The target was a DUF2188 domain-containing protein from Bacteroidota.

Target sequence: MRRFHLTPVFQFWLLKEDGDKTSYKVFKTNKKIAIKKCAEELNLLGSGVSLIIHKRDGKFQEERTYPRKADPKSSPG

Starting nanobody binder, numbered sequentially along the chain: QVQLVESGGGSVQPGESLRLSCQASGRTFSSMSMAWYRQAPGKQRELVARIDIDGSTTYGDSAWGRFTISRDNTRNTVYLQMTSLNVEDTAVYYCNGIKWDAGDAYTADVYWGRGTQVTVSS

This is the structural model for those sequences.
Amino acid sequence: MRRFHLTPVFQFWLLKEDGDKTSYKVFKTNKKIAIKKCAEELNLLGSGVSLIIHKRDGKFQEERTYPRKADPKSSPG
Amino acid sequence: QVQLVESGGGSVQPGESLRLSCQASGRTFSSMSMAWYRQAPGKQRELVARIDIDGSTTYGDSAWGRFTISRDNTRNTVYLQMTSLNVEDTAVYYCNGIKWDAGDAYTADVYWGRGTQVTVSS
């Protein structure tokens, strides 16, 4: 199963897949928008993937699985 | 998926020149801002040179006047011509690429090569 992490870098957010040593995606946004963009990207992958969302201090916050049956209000970010 | 592969590193004597190359896989090279960074042991990674999509360049303080960055979009390759090398230039040199999302100015993909060693010693 593919696993991704959303982690803070300064005032921005970084999306990186486990085992990918050479690439990542950066969101120059707040956390809520960054999570929304992660959902858009990960829902397109066609098979189940995991997203580990980290707090500002880098610690674990929550894990989400995509594709997600969307209620637009259920996971703001 | 873009992969960046550096080449051209090696051992040279002070005062000599080296040309580094970085070849990008895939079809997006011409839409990427490309750069060289370096990291000496015990130091932070630092910008050496950047060349943007429009060909404009920016140089780090350590490179000024001695190094030249250039790109060849037909070969998906960025170059670093290094002259007047000295022992302080000993480092691993990393190729970097940044591709901004065409529809979203707030999203970018960032790519790194695995690096090529440059050693300057007598």
């Amino acid at each position: 199963m593919r696993r991704f992490h959303l982690t803070p870098v300064f005032q921005f957010w970084l999306l990186k897949e486990d085992g990918d040593k050479t690439s990542y995606k950066v969101f120059k946004t707040n956390k809520k928008i960054a999570i929304k963009k992660c959902a858009e990207e990960l829902n397109l992958l066609g098979s189940g993937v995991s997203l580990i969302i980290h707090k500002r201090d880098g610690k674990f916050q929550e894990e989400r699985t995509y594709p997600r049956k969307a209620d637009p209000k259920s996971s703001p970010g | 998926q873009v992969q960046l592969v550096e080449s051209g590193g090696g051992s040279v004597q002070p005062g000599e020149s080296l040309r580094l190359s970085c070849q990008a896989s895939g079809r997006t090279f011409s839409s990427m801002s490309m750069a060289w960074y370096r990291q000496a042991p015990g130091k932070q990674r630092e910008l050496v040179a950047r060349i943007d999509i429009d060909g404009s360049t920016t140089y780090g303080d350590s490179a000024w006047g001695r190094f030249t960055i250039s790109r060849d979009n037909t070969r998906n390759t960025v170059y670093l011509q290094m002259t007047s090398l000295n022992v302080e230039d000993t480092a691993v040199y990393y190729c970097n690429g940044i591709k901004w999302d065409a529809g979203d100015a707030y999203t970018a993909d960032v790519y790194w090569g695995r690096g090529t060693q440059v050693t300057v010693s007598s």

All structures were predicted, and every effect came from comparing computed interfaces rather than from measurement.

With D104V+Y106W+D109G in the binder, the complex was predicted to be far less stable, and no reliable pose emerged. In the starting CDR3, Asp104 and Asp109 had formed salt bridges with target Lys37 and Lys25, respectively, while Tyr106 lay against target Lys28 and Thr29. Removing both carboxylates from this lysine-rich face may have been costly. The starting design remained the parent sequence.

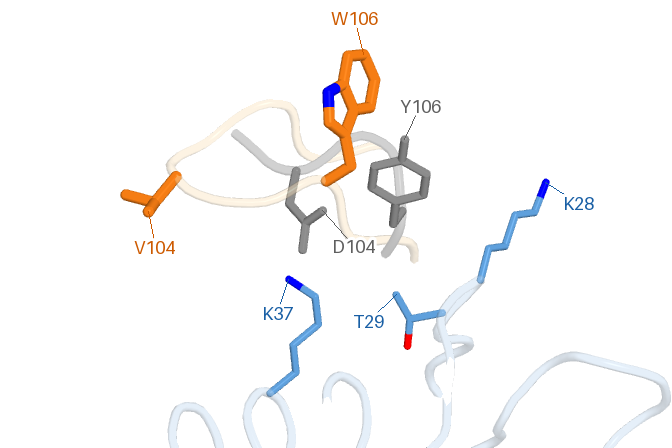
Y106W and D104V overlaid on the earlier pose near target Lys28, Thr29 and Lys37, with old side chains gray, new ones orange and target residues blue. Here and below, any dashes link polar atoms that lie close in one sampled model; only those that persist from model to model count as bonds in the text.

The predicted consequence of A108V+Y111Q was greatly strengthened binding. Val108 kept alanine's backbone hydrogen bond to target Val26, and its branched side chain also reached target Lys28. Gln111 rested on target Ser23, as tyrosine had, and added hydrogen bonds to Thr22 and Ser23. These gains apparently outweighed the loss of binder Trp100's packing on target Lys28 and binder Thr107's on target Lys25. This mutant became the parent sequence.

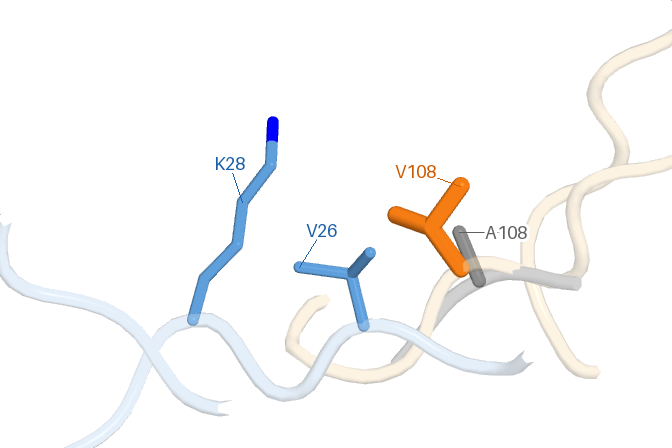
A108V beside target Val26 and Lys28.

When D104W+D109Q was made, modelled binding was far poorer. Neither new side chain carried the negative charge needed for the salt bridges to target Lys37 and Lys25. With no dependable pose, the two losses could not be weighed separately, and the parent sequence was kept.

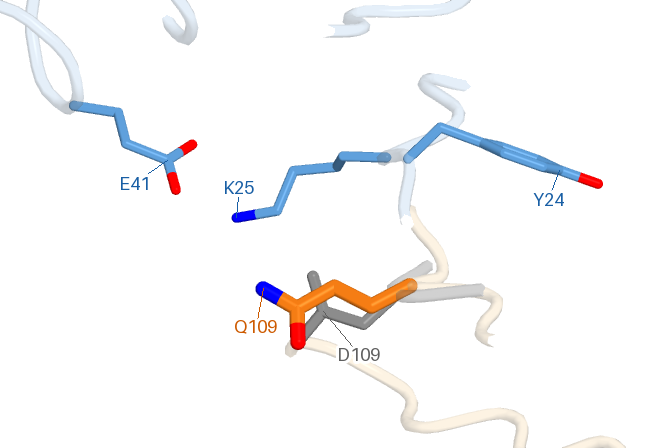
D109Q near target Tyr24, Lys25 and Glu41.

Given D104T+Y106M, the computed complex was much less stable and had no trustworthy pose. Binder Asp109 was intact this time, but threonine could not replace Asp104's ionic pairing with target Lys37, and methionine lacked the ring that had covered target Lys28 and Thr29. Neither substitution was retained.

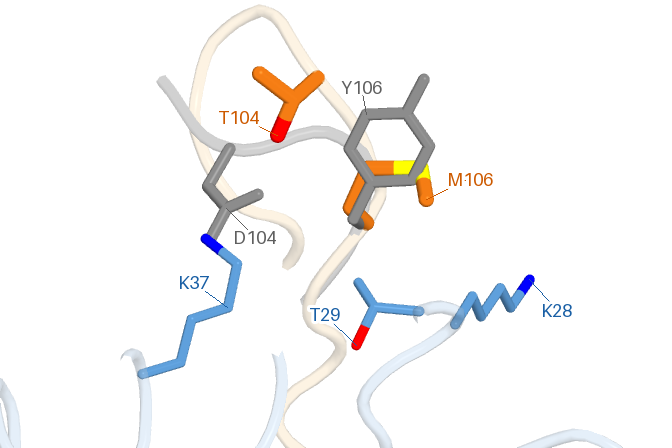
Y106M and D104T near target Lys28, Thr29 and Lys37.

D104T+T107V resulted in severely weakened predicted binding, again without a clear pose. Binder Thr107 had packed against target Phe27, and valine offered a similar shape without the hydroxyl. Failure alongside so conservative a partner strengthened the suspicion that binder Asp104 mattered, though it did not isolate it. The parent sequence stood.

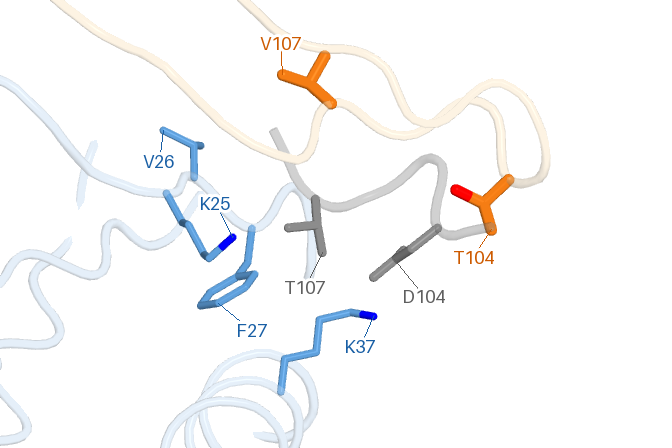
T107V and D104T overlaid on the earlier pose near target Lys25, Phe27 and Lys37.

With S33T+V108A+D109T, binding was expected to be poorer. Ala108 kept the backbone bond to target Val26 but no longer reached Lys28, where binder Trp100 settled back. Thr109 made a hydrogen bond to target Lys25 in place of the salt bridge, and CDR1 position 33 stayed off the interface. Either CDR3 change could have explained the decline, and the mutant was dropped.

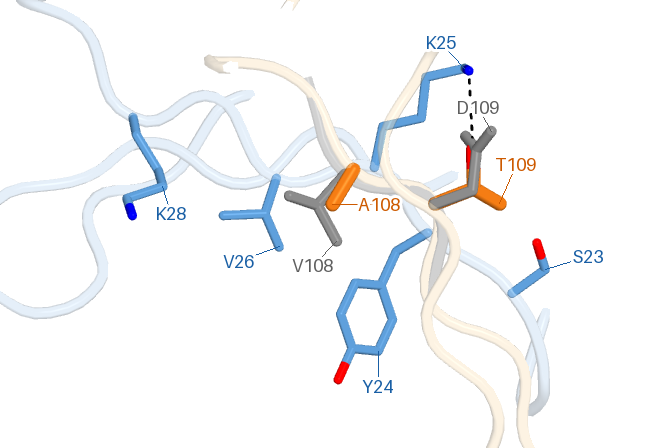
V108A and D109T near target Lys25, Val26 and Lys28.

Once the binder acquired T107M+V108D, the modelled complex was far less stable and could not be placed reliably. Methionine put a longer chain where threonine had met target Phe27. Aspartate put a charge where valine had touched target Lys28, and it also suits a strand conformation poorly, which may have disturbed the backbone pairing with target Val26. Both were discarded.

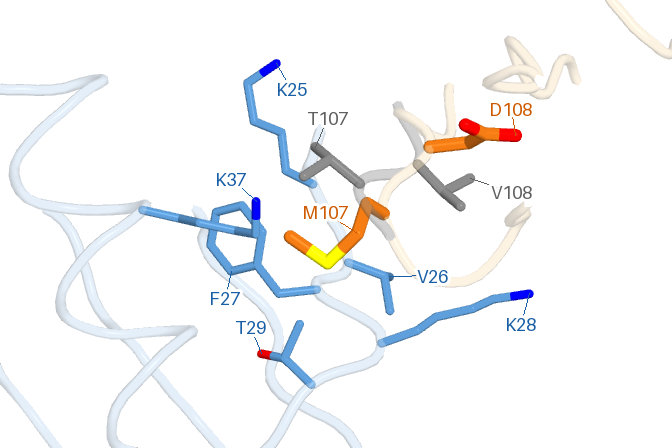
V108D and T107M overlaid on the earlier pose near target Val26, Phe27 and Lys28.

The computed consequence of T107Y+V108N was sharply weakened binding, with no settled pose. As in the previous mutant, two beta-branched binder residues were removed together. Such residues favor an extended backbone, so their loss plausibly loosened the stretch lying along target Val26, Phe27 and Lys28. The parent sequence was unchanged.

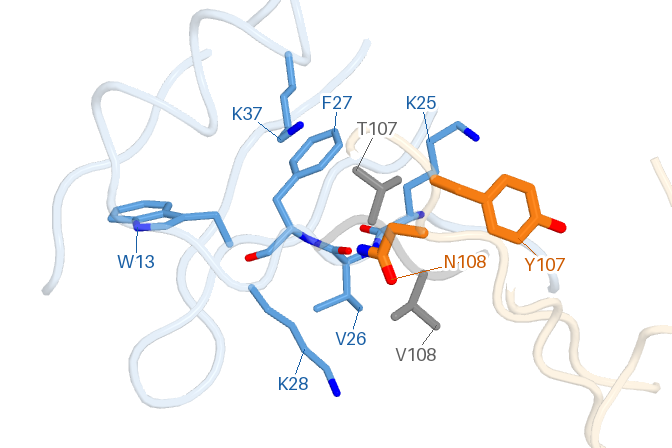
T107Y and V108N overlaid on the earlier pose near target Val26, Phe27 and Lys28.

When Y106L+V110A was introduced, predicted binding was much poorer and the pose uncertain. Binder Tyr106 and Val110 had been hydrogen-bonded through the backbone to target Lys28 and Tyr24, respectively, and packed against those same residues. Alanine would have offered the Tyr24 ring little surface, though leucine at 106 may have shared the blame. This mutant was set aside.

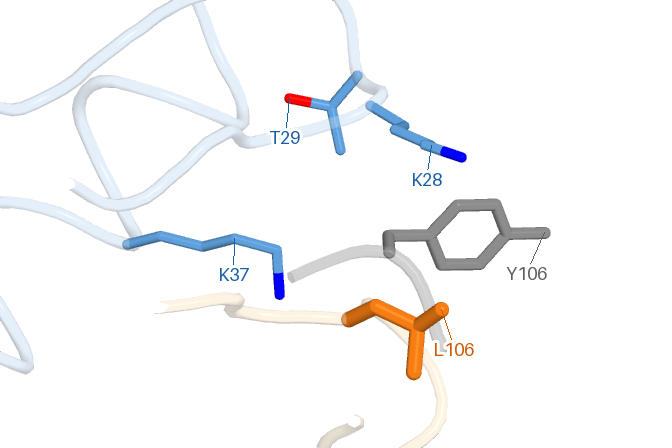
Y106L overlaid on the earlier pose near target Lys28, Thr29 and Lys37.

With A105P+Y106Q+D109H, the complex was predicted to be more stable. Gln106 kept the backbone bond to target Lys28 and the contact with Thr29, but gave up tyrosine's packing on Lys28. His109 lay against target Lys25 without a salt bridge, showing that this charge pair was dispensable here. Pro105 made no lasting contact but may have stiffened the loop, and binder Asp101 no longer sat close to the like-charged target Glu41. No single substitution could be credited, and all three entered the parent sequence.

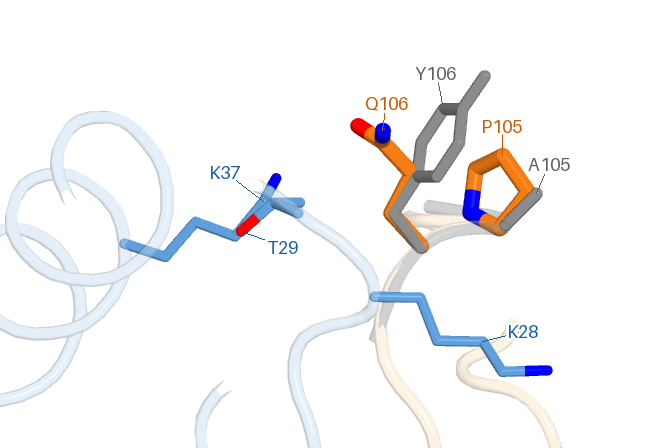
Y106Q and A105P near target Lys28, Thr29 and Lys37.

Q106W+H109D+Q111A led to weakened binding in the model. Trp106 added packing on target Lys28 and Asp109 restored the salt bridge to target Lys25, but binder Val108 lost its hold on Lys28. Ala111 only grazed target Thr22 and Ser23, where glutamine had made hydrogen bonds. The losses seemed to outweigh the gains, and the parent sequence was kept.

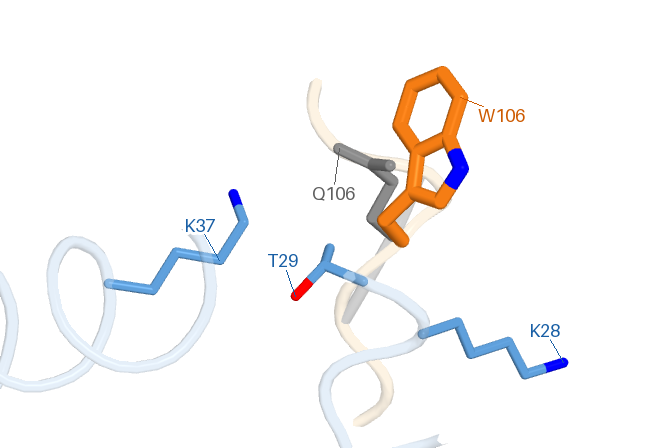
Q106W near target Lys28, Thr29 and Lys37.

When Q106W+V110A was made, binding was expected to be far poorer, and no credible pose was found. Trp106 had been compatible with a bound pose in the preceding mutant, whereas both mutants with Ala110 lacked one. That pointed, indirectly, to the importance of binder Val110 packing on target Tyr24. Neither substitution was carried forward.

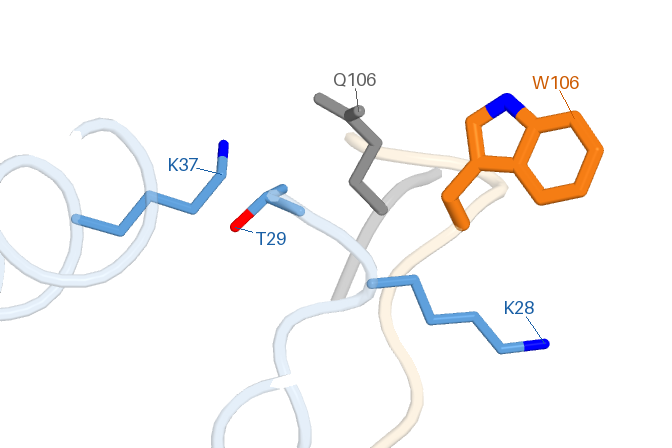
Q106W overlaid on the earlier pose near target Lys28, Thr29 and Lys37.

Given Q106H+V110Y, the computed complex was less stable. His106 reproduced glutamine's contacts, while Tyr110 kept those with target Tyr24 and also reached Val26. Binder Arg114, however, came close to target Lys21. Repulsion between these positive charges may have offset the extra packing, and the parent sequence stayed as it was.

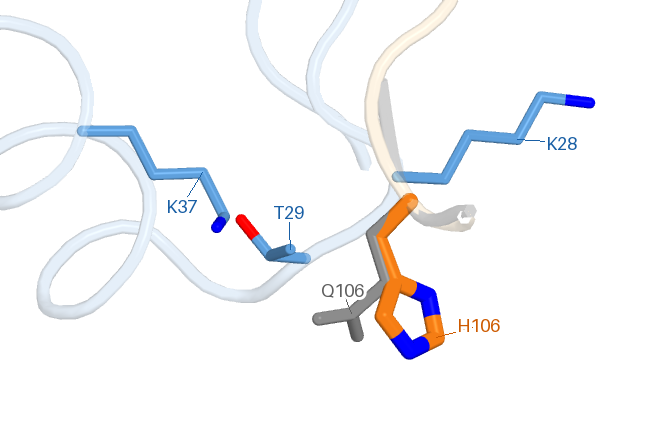
Q106H near target Lys28, Thr29 and Lys37.

The predicted consequence of I53T+W100I was strengthened binding. Position 53, in CDR2, had no steady target contact before or after. Binder Trp100 had only brushed target Lys28, and isoleucine made no persistent contact at all. The contacts therefore did not explain the gain. Both substitutions joined the parent sequence.

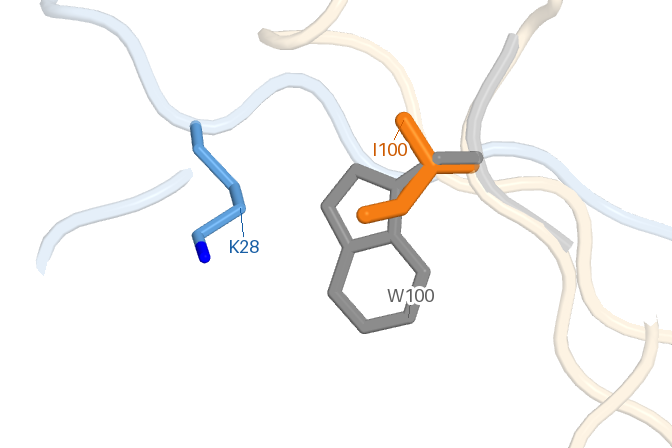
W100I near target Lys28.

With H109Q+V110L, modelled binding was much poorer and the pose unresolved. His109 had packed on target Lys25 and Val110 on target Tyr24. Leucine remained hydrophobic but lacked valine's beta branch, so shape may have mattered at 110, although the glutamine could equally have been responsible. The mutant was rejected.

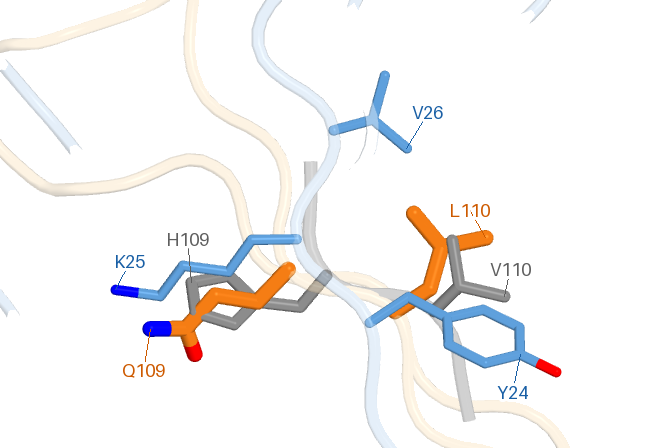
V110L and H109Q near target Tyr24, Lys25 and Val26.

After S33T+S56A+I98V, the complex was predicted to be about as stable as before. None of these binder positions, in CDR1, CDR2 and CDR3 respectively, touched the target consistently with either side chain. Binder Gln111 gained a hydrogen bond to the backbone of target Thr22, without evident benefit, and the parent sequence was retained.

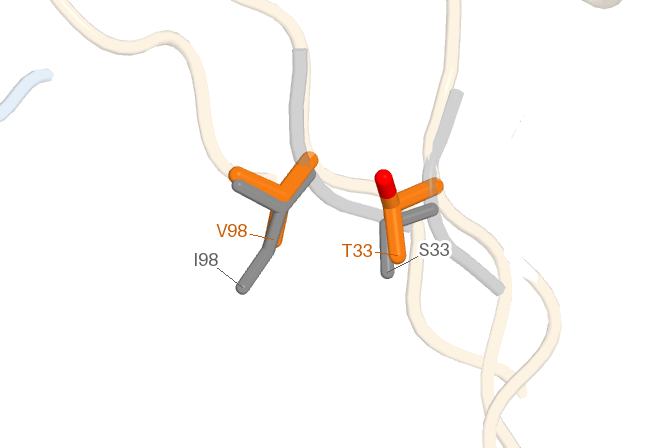
S33T and I98V, with no target residue close enough to be drawn.

The best design carried I53T+W100I+A105P+Y106Q+A108V+D109H+Y111Q. It had a confidently modelled interface and was predicted to bind far better than the starting nanobody.

Final sequence: QVQLVESGGGSVQPGESLRLSCQASGRTFSSMSMAWYRQAPGKQRELVARIDTDGSTTYGDSAWGRFTISRDNTRNTVYLQMTSLNVEDTAVYYCNGIKIDAGDPQTVHVQWGRGTQVTVSS

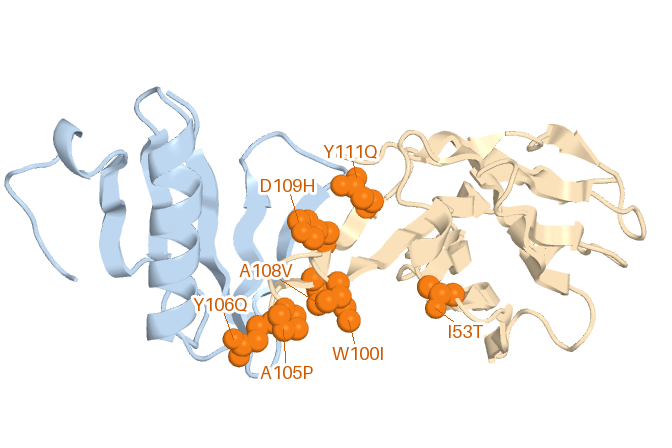
The whole final complex, with the target pale blue, the binder pale orange and side chains that differ from the start as orange spheres.

Overall, the predictions favored an extended CDR3 running antiparallel to the target's strand, with binder Gln106, Val108, Val110 and framework Trp112 making backbone hydrogen bonds to target Lys28, Val26, Tyr24 and Thr22, respectively. Along this stretch they favored compact, beta-branched side chains: Thr107 against target Lys25 and Phe27, Val108 against Lys28, and Val110 against Tyr24, which binder Trp112 also contacted. Elsewhere the preferred set was an acidic Asp104 for target Lys37, polar Gln106 and Gln111 for target Thr29 and Ser23, and His109 resting on target Lys25, where a salt bridge was optional.

The predictions argued against removing Asp104, replacing Thr107 or Val110, or putting aspartate or asparagine at 108, and extra aromatic bulk at 106 or 110 came with no net gain. Because every substitution was tested alongside others, these preferences remained inferences from combinations.